Minibinder variants against a cyanobacterial acyl carrier protein

Target, acyl carrier protein from Cyanophyceae: MSEQAKINETVQDIVLDCIQEVTTQGWGRIQIEQGAAANILAGGGYIDSLGLTSLLIAIEQDIEAELGFTMNLTSTITEITPSSTNPLATVGSLTDYIVDCIHNATVCGGV

Starting binder: SARRLVRFLRERGYEVLDYIPGNYYDVVIADLKTIIIEMGVDRRGRIFPLRVEAPSERRIRRGYRLAYAFNILLRNN

Backbone model:
């Protein structure tokens, strides 16, 4: 398994674990058994603004603890303006976004 | 201000355990089910954590970060 695939799998596991942690607070329902396809903001999922903020906090803290990468998901997400895929749509899109952030930060010589 | 934070929490079904006015900042104590957060709200309406009670250090760290995030959450409401 490549380093990239291992990072992707680790990030996805963190995202799923944080969703389970946050849903115990009763913010709605996210079907984590669907893995990467699980809806967060896309149809079929539900989470309010406090729940979403708590989720992003949990993820950024666990990413730093597990991978040593510091990020601020709450302010970064608010700056997303492109009409491309919404990173908060599903577990997979959020995972991909975070992995891309990690990749870009670790490419110091070449960007 | 502190009143906006109290309203925000109550509208979402969370309990405000205490509201303590002060000269330099007010204190809001909120029960967010799995954690309890004591927050200061200064005269300019800035929210900062004072104390977090939670079952683990991981959950305590989440509470401290969430307290600062209320500054953003209230501006969007």
């Amino acid at each position: 398994m490549s380093e990239q695939a291992k990072i992707n799998e680790t990030v996805q596991d963190i995202v799923l674990d944080c969703i389970q942690e946050v849903t115990t607070q009763g913010w709605g329902r996210i079907q984590i058994e669907q893995g990467a396809a699980a809806n967060i903001l896309a149809g079929g999922g539900y989470i309010d603004s406090l729940g979403l903020t708590s989720l992003l906090i949990a993820i950024e803290q666990d990413i730093e603890a597990e991978l040593g990468f510091t990020m601020n998901l709450t302010s970064t997400i608010t700056e997303i303006t492109p009409s491309s895929t919404n990173p908060l749509a599903t577990v997979g899109s959020l995972t991909d976004y975070i992995v891309d952030c990690i990749h870009n930060a670790t490419v110091c010589g070449g960007v | 201000s502190a009143r906006r934070l109290v309203r925000f929490l109550r509208e979402r079904g969370y309990e405000v355990l205490d509201y303590i006015p002060g000269n330099y900042y007010d204190v809001v104590i909120a029960d967010l089910k799995t954690i309890i957060i004591e927050m200061g709200v200064d005269r300019r309406g800035r929210i900062f954590p004072l104390r977090v009670e939670a079952p683990s250090e991981r959950r305590i760290r989440r509470g401290y970060r969430l307290a600062y995030a209320f500054n953003i959450l209230l501006r969007n409401n």

All structures and rankings here come from computed predictions, not from measurements of binding.

1. K33R/R65Y changes a binder loop and helix 2. K33 rests against target Q25 and hydrogen-bonds to its backbone, while R65 lies on target I57, forms a salt bridge with E60 and hydrogen-bonds to T74. The variant ranks lower than the starting design, which remains the current lead. R33 bonds to the backbone of target G26 instead, and Y65 keeps only the I57 contact. Losing the charge pair is a plausible cause, though the two changes are not separated.

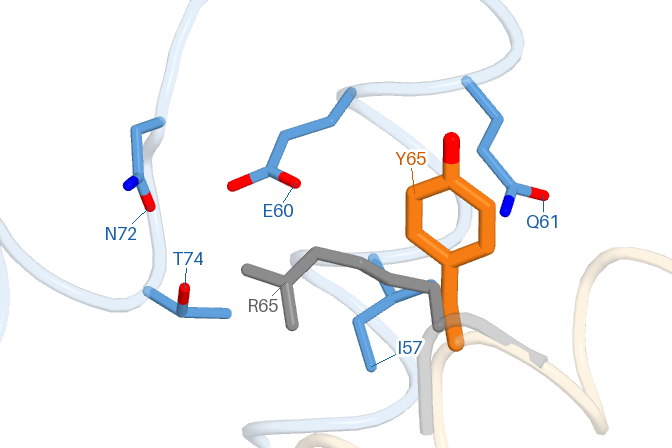
R65Y, with the old side chain in gray, the new one in orange, and target I57, E60, Q61, N72 and T74 in blue. Only one of the repeated predictions is pictured each time, with dashes for its possible hydrogen bonds; the description keeps to bonds found in a majority of the models.

2. R12K/I72E alters both binder helices. R12, in helix 1, grazes target D48 and S49, and I72, in helix 2, has no steady partner. Computed binding is about the same, and neither change is kept. K12 gains a hydrogen bond to target S49, while E72 finds no lasting contact. A polar bond at the rim may add little because water competes for it.

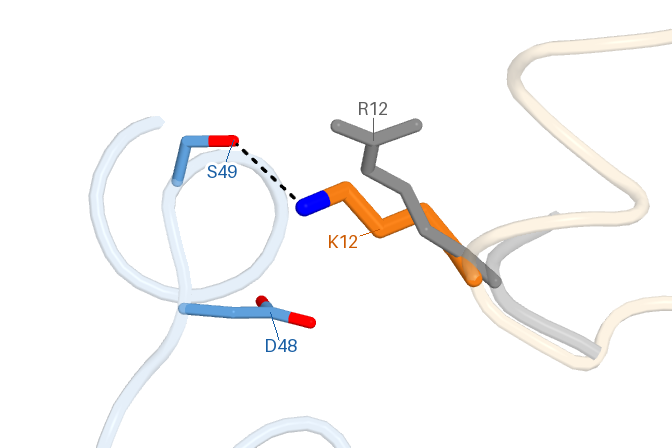
R12K beside target D48 and S49.

3. R61Y replaces a helix 2 arginine whose backbone hydrogen-bonds to target Q61. It scores far below the current lead, and the binder can no longer be placed reliably. Tyrosine could make the same backbone bond, so that contact does not explain the drop. The arginine's charge may matter, or the ring may fit poorly.

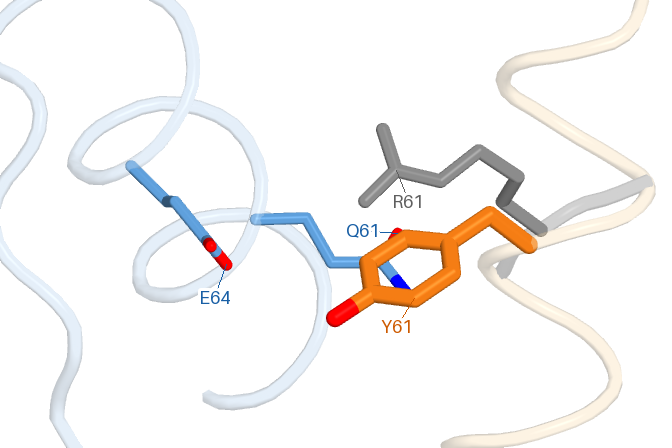
R61Y laid onto the earlier design's pose, near target Q61 and E64.

4. T34G/P55E changes two binder loop residues. T34 touches and hydrogen-bonds to target Q25, whereas P55 has no regular contact with the target. Predicted affinity is higher, and this variant becomes the current lead. Neither new residue holds a target contact, but the interface adjusts: binder L32 meets target L50, and binder K33 settles against target G26 and bonds to its backbone. Binder Y14 and R61 lose their hydrogen bonds to target W27 and Q61, respectively, and binder R59 stops packing against target E21. Glycine's flexibility may let the loop reseat, although the gain belongs to the pair.

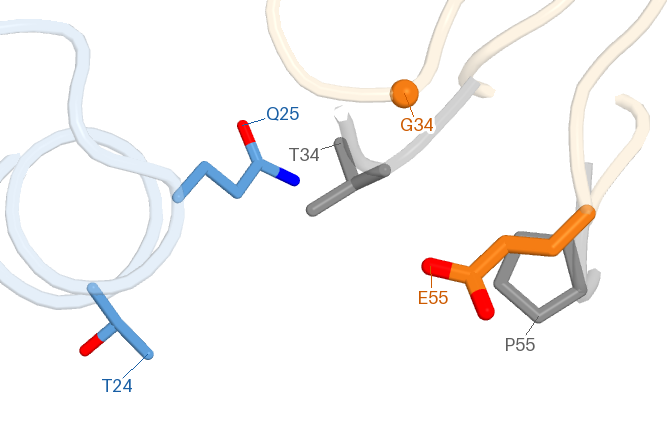
T34G/P55E, shown with target T24 and Q25.

5. R59L replaces a helix 2 arginine that now lies against target Q25. Computed binding goes up, and the change is carried forward. L59 only brushes Q25, so new contacts do not account for the gain. Leucine suits a helix and may relieve repulsion among the binder's neighboring arginines.

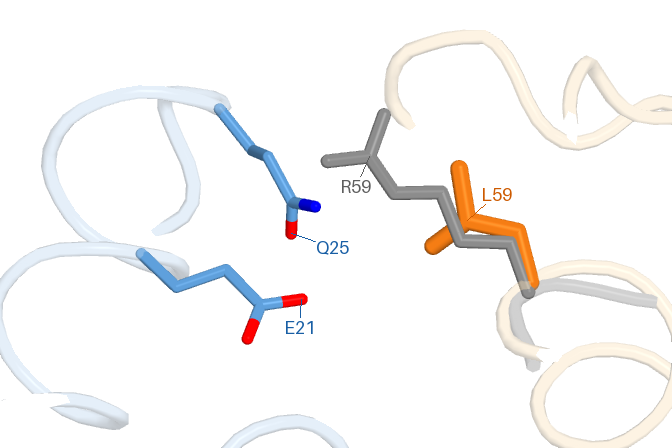
R59L near target E21 and Q25.

6. I72E is tried alone, at a helix 2 position that now touches target T78. The variant ranks level with the current lead and is set aside. Glutamate gives up the T78 contact, which suggests that this bit of packing contributes little.

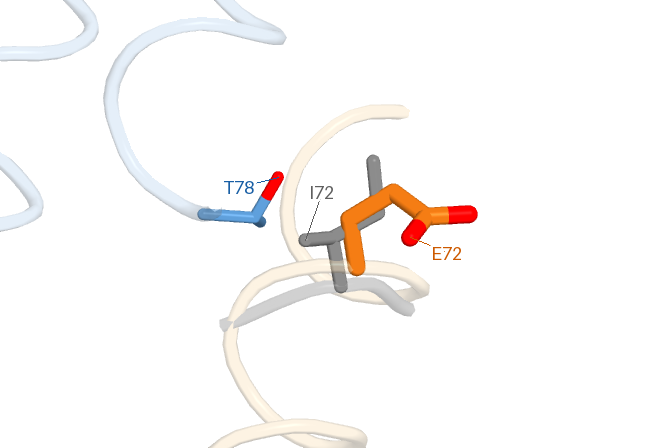
I72E beside target T78.

7. D42N removes a negative charge from binder strand 3, at a position with no persistent target contact. Predicted affinity is much lower. N42 has no partner on the target either, and binder L73 loses its contact with target S49. That hardly explains so large a drop; the aspartate may instead support the fold of this arginine-rich binder.

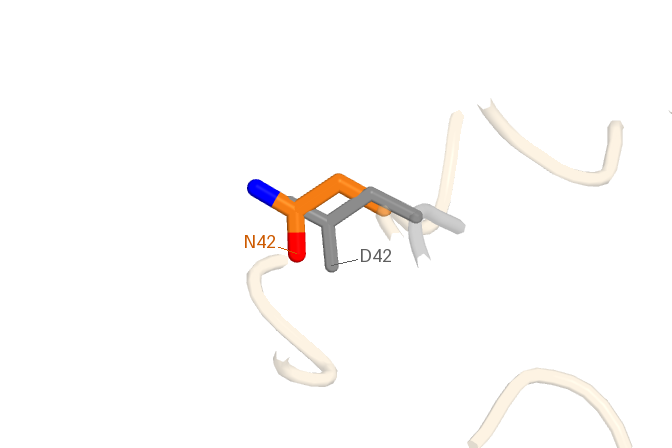
D42N, with no target residue close enough to be drawn.

8. R12H/L73Y puts a ring into each binder helix. R12 lightly touches target D48 and S49, and L73 sits against target S49 and L50. The pair ranks far lower than the current lead, with no dependable binding arrangement. Tyrosine may be too bulky for the leucine's site, but this variant cannot distinguish that from an effect of histidine.

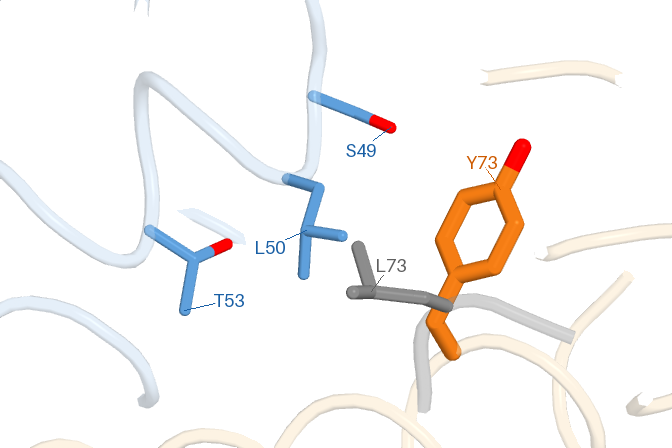
L73Y laid onto the earlier design's pose, with target S49, L50 and T53.

9. A30V/F70L enlarges a strand 2 residue that has no steady target contact and trims a helix 2 residue that rests on target L50. The variant scores above the current lead and replaces it. V30 still lacks a target partner, and L70 keeps the L50 contact. Leucine may fit there better than a rigid ring, or valine, which favors strands, may steady the binder.

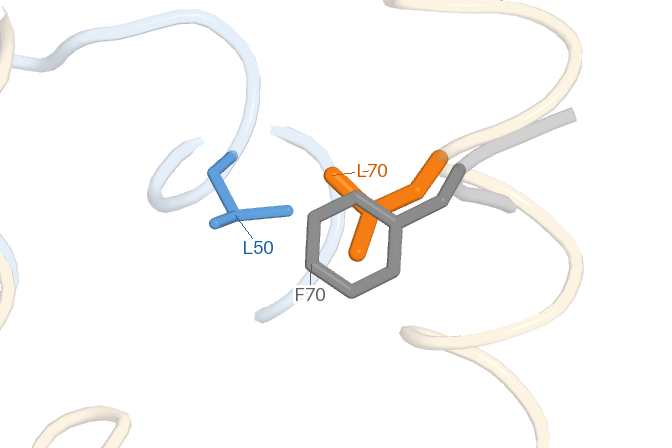
F70L against target L50.

10. K33R/N76E changes the binder loop and the end of helix 2. K33 bonds to the backbone of target G26 and lies along G26 and W27, while N76 skims target T78. Computed binding is essentially unchanged, and the current lead stays. Both new residues reproduce the old contacts. Arginine appears able to stand in for lysine here, which points toward R65Y as the likelier cost in variant 1.

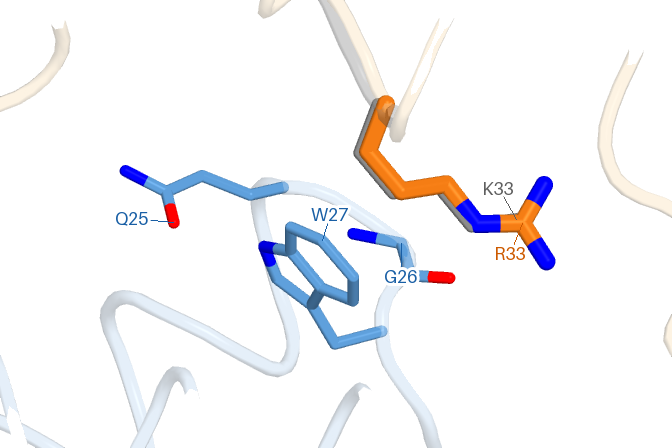
K33R alongside target Q25, G26 and W27.

11. L70F restores the original ring where the binder's leucine meets target L50, leaving binder V30 in place. Computed binding goes down sharply. F70 still touches L50, but binder Y14 no longer packs against target D48, and binder R62 loses its hydrogen bond to target S54. With V30 present, the prediction clearly favors leucine, perhaps because the larger ring nudges other interface residues out of position.

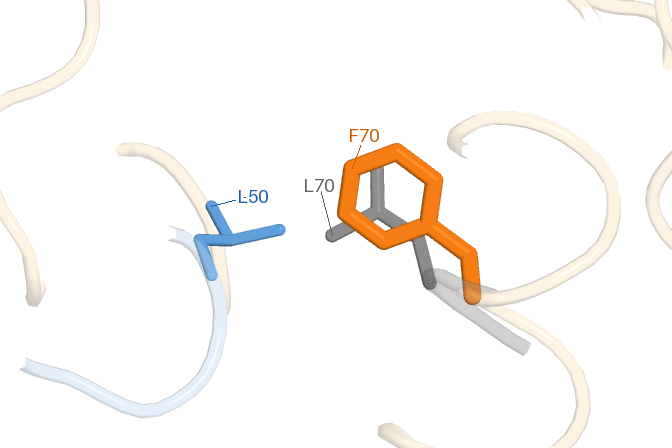
L70F against target L50.

12. L70M puts an unbranched nonpolar side chain at the same contact with target L50. It scores about even with the current lead and is not adopted. M70 maintains the contact, and binder I72 picks up target T78. Flexible methionine can probably adapt to a space that suits phenylalanine poorly.

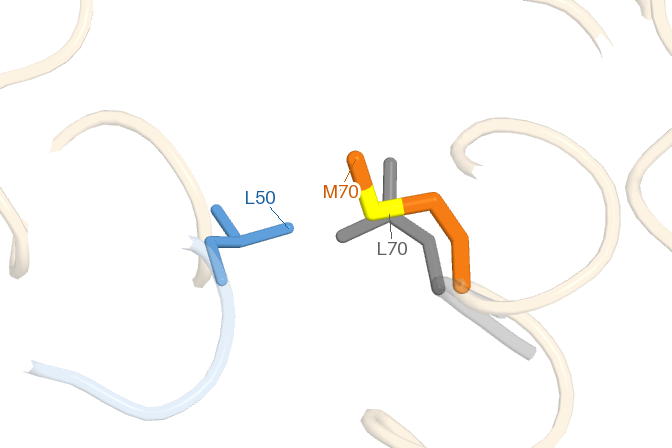
L70M against target L50.

13. L59A/L70Q replaces two helix 2 leucines, the first just reaching target Q25 and the second resting on target L50. Predicted affinity is far lower, and the binder's placement becomes uncertain. Glutamine is close to methionine in size, so its polar amide facing L50 is a reasonable suspect. A contribution from L59A cannot be excluded.

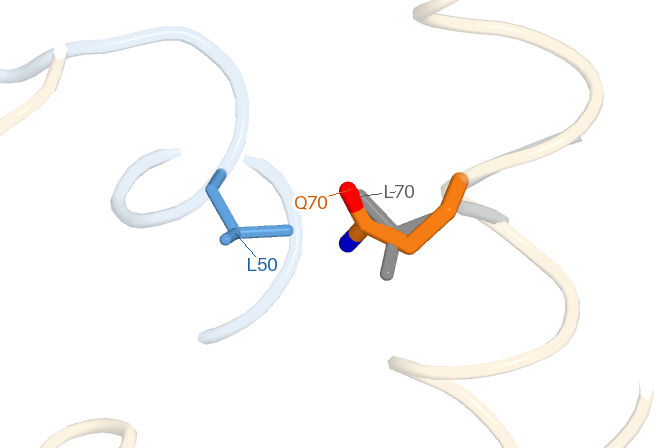
L70Q laid onto the earlier design's pose, next to target L50.

14. R65S shortens the helix 2 arginine that lies across target I57 and pairs with target E60. This single change ranks much lower than the current lead and yields no trustworthy complex. Arginine offers a long aliphatic stem for packing and a positive tip for the carboxylate, and serine probably fails to replace either.

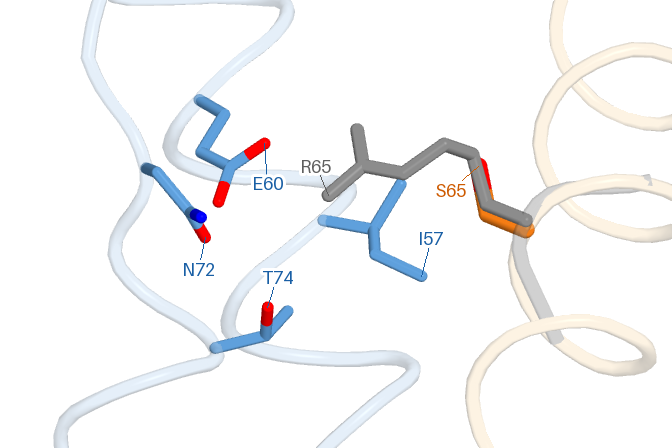
R65S laid onto the earlier design's pose, with target I57, E60, N72 and T74.

15. K33E/R65Y reverses the charge of the binder lysine at target G26 and W27, and swaps the arginine at target I57 and E60 for an aromatic residue. The variant scores far below the current lead. No reliable pose emerges from which to read contacts. Tyrosine cannot form the E60 salt bridge, and glutamate may add a penalty against this acidic target, though their shares are unknown.

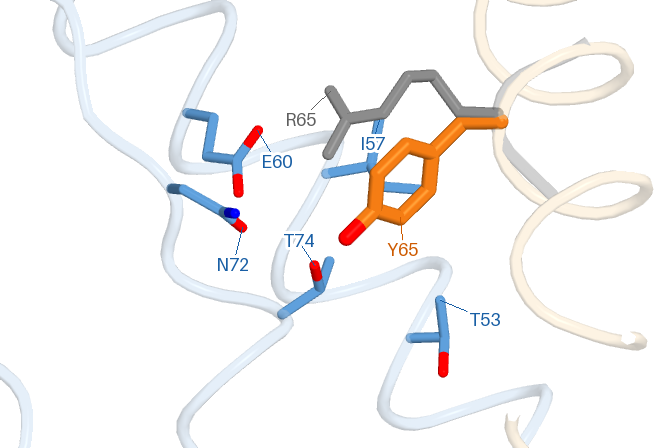
R65Y laid onto the earlier design's pose, with target T53, I57, E60, N72 and T74.

16. L32W/R65N enlarges a strand 2 leucine that touches target W27 and shortens the arginine at target I57 and E60. Computed binding goes down steeply, and the binder shifts on the target. W32 contacts target Q25 and W27, while N65 keeps I57 and hydrogen-bonds to target Q61 but lacks the salt bridge. Binder Y14 leaves target D48 and bonds to W27, and binder K33 loses its bond to target G26. New contacts from binder R58 to target E21 and from binder R61 to target D62 apparently do not compensate. The missing charge at 65 fits the earlier results, but tryptophan's bulk may also drive the shift.

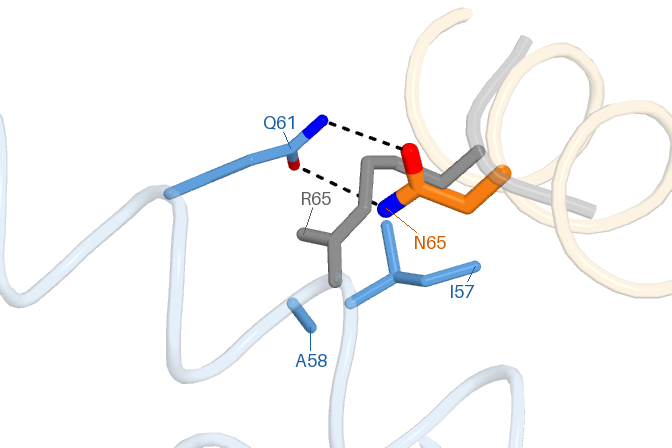
R65N with the old binder laid onto the new pose, near target I57, A58 and Q61.

17. Y14F removes the hydroxyl from a binder loop tyrosine that nestles among target W27, D48 and L50 and hydrogen-bonds to D48. Predicted affinity is lower. F14 retains W27 and L50 but loses D48. Binder R62 also lets go of target S54 and of its hydrogen bond to Q25, bonding to target Q61 instead. The ring seems sufficient for the nonpolar contacts, while the hydroxyl probably helps hold the binder in register.

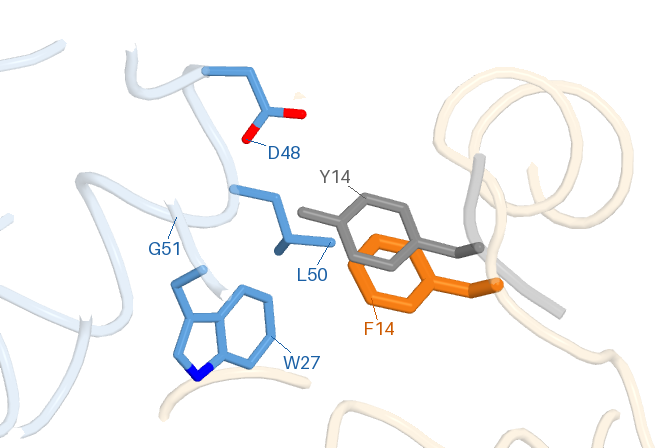
Y14F among target W27, D48, L50 and G51.

18. L59K/R65K places two lysines in helix 2, where L59 grazes target Q25 and R65 engages target I57 and E60. The variant ranks lower than the current lead. Both lysines preserve those contacts, including the salt bridge, so the contacts leave the decline unexplained. Lysine may pair with E60 less well than arginine does, or restoring a positive charge at 59 may undo the benefit of R59L.

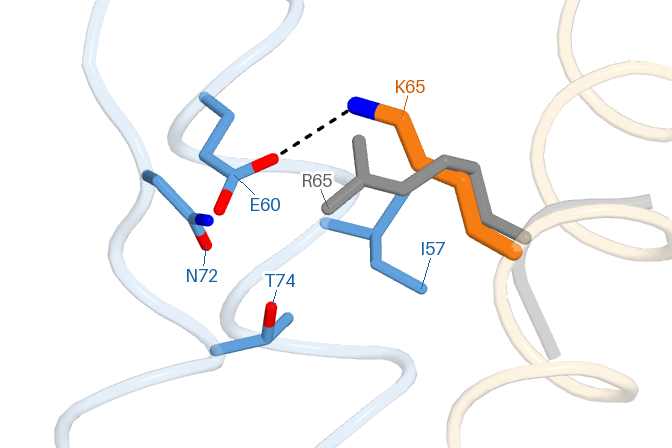
R65K near target I57, E60, N72 and T74.

19. L73Y, on its own, replaces the helix 2 leucine that sits against target S49 and L50. It scores far below the current lead, and the prediction does not settle on a binding mode. Tyrosine is thus enough to cause a drop like that of variant 8 without R12H. Its larger, hydroxyl-tipped ring probably crowds this part of the target.

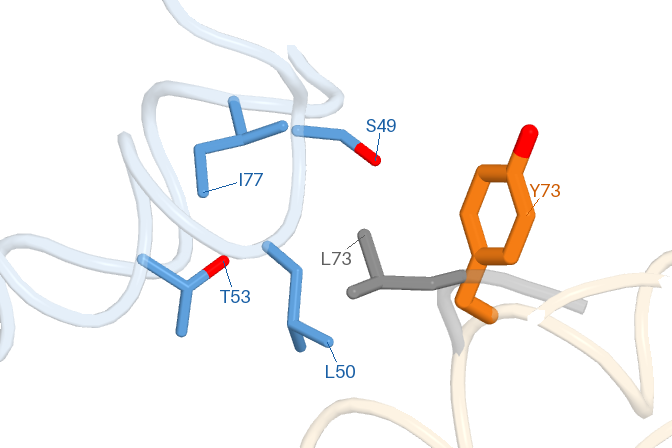
L73Y laid onto the earlier design's pose, with target S49, L50, T53 and I77.

The best design overall is variant 9, which carries A30V/T34G/P55E/R59L/F70L. It ranks far higher than the starting binder, and its interface is predicted with confidence.

Final binder: SARRLVRFLRERGYEVLDYIPGNYYDVVIVDLKGIIIEMGVDRRGRIFPLRVEAESERLIRRGYRLAYALNILLRNN

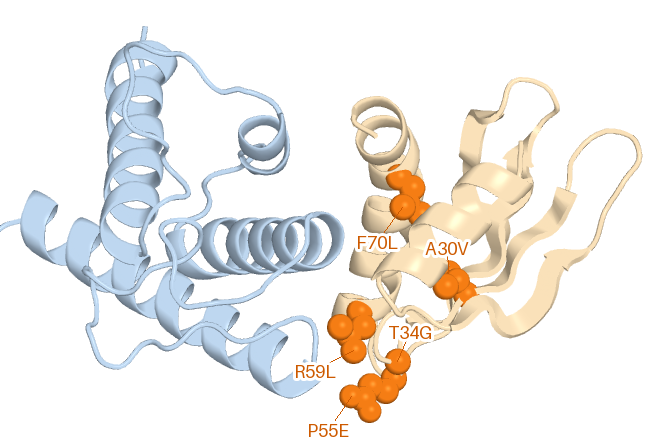
The final complex, with the target in pale blue, the binder in pale orange, and the side chains of A30V/T34G/P55E/R59L/F70L as orange spheres.

Against this target, the predictions favor a binder helix that lays aliphatic side chains along the surface from target S49 to I57. Binder L66 covers target W27, T53, S54 and I57, L70 meets target L50, and L73 meets target S49 and L50. Position 70 does best with leucine or methionine, and position 73 prefers leucine to tyrosine. Beside the helix, binder Y14, L32 and K33 gather around target W27. Tyrosine is favored at 14, where its hydroxyl reaches target D48, and either lysine or arginine appears to serve at 33.

Binder arginines complement the target's acidic residues. R65, spanning target I57 and E60, has the most support, since every variant that replaces it ranks lower. Binder R58 pairs with target E21 and D62, and binder R62 with target E21, though these two, like L66, are never varied. Positive charge is not favored everywhere, as leucine outranks arginine at 59, and G34 and E55 are supported only as a pair. The predictions argue against aromatic rings at binder positions 61, 70 and 73, against losing the charge at 65, and probably against a polar residue at 70. They also favor keeping binder D42, even though it makes no steady contact with the target.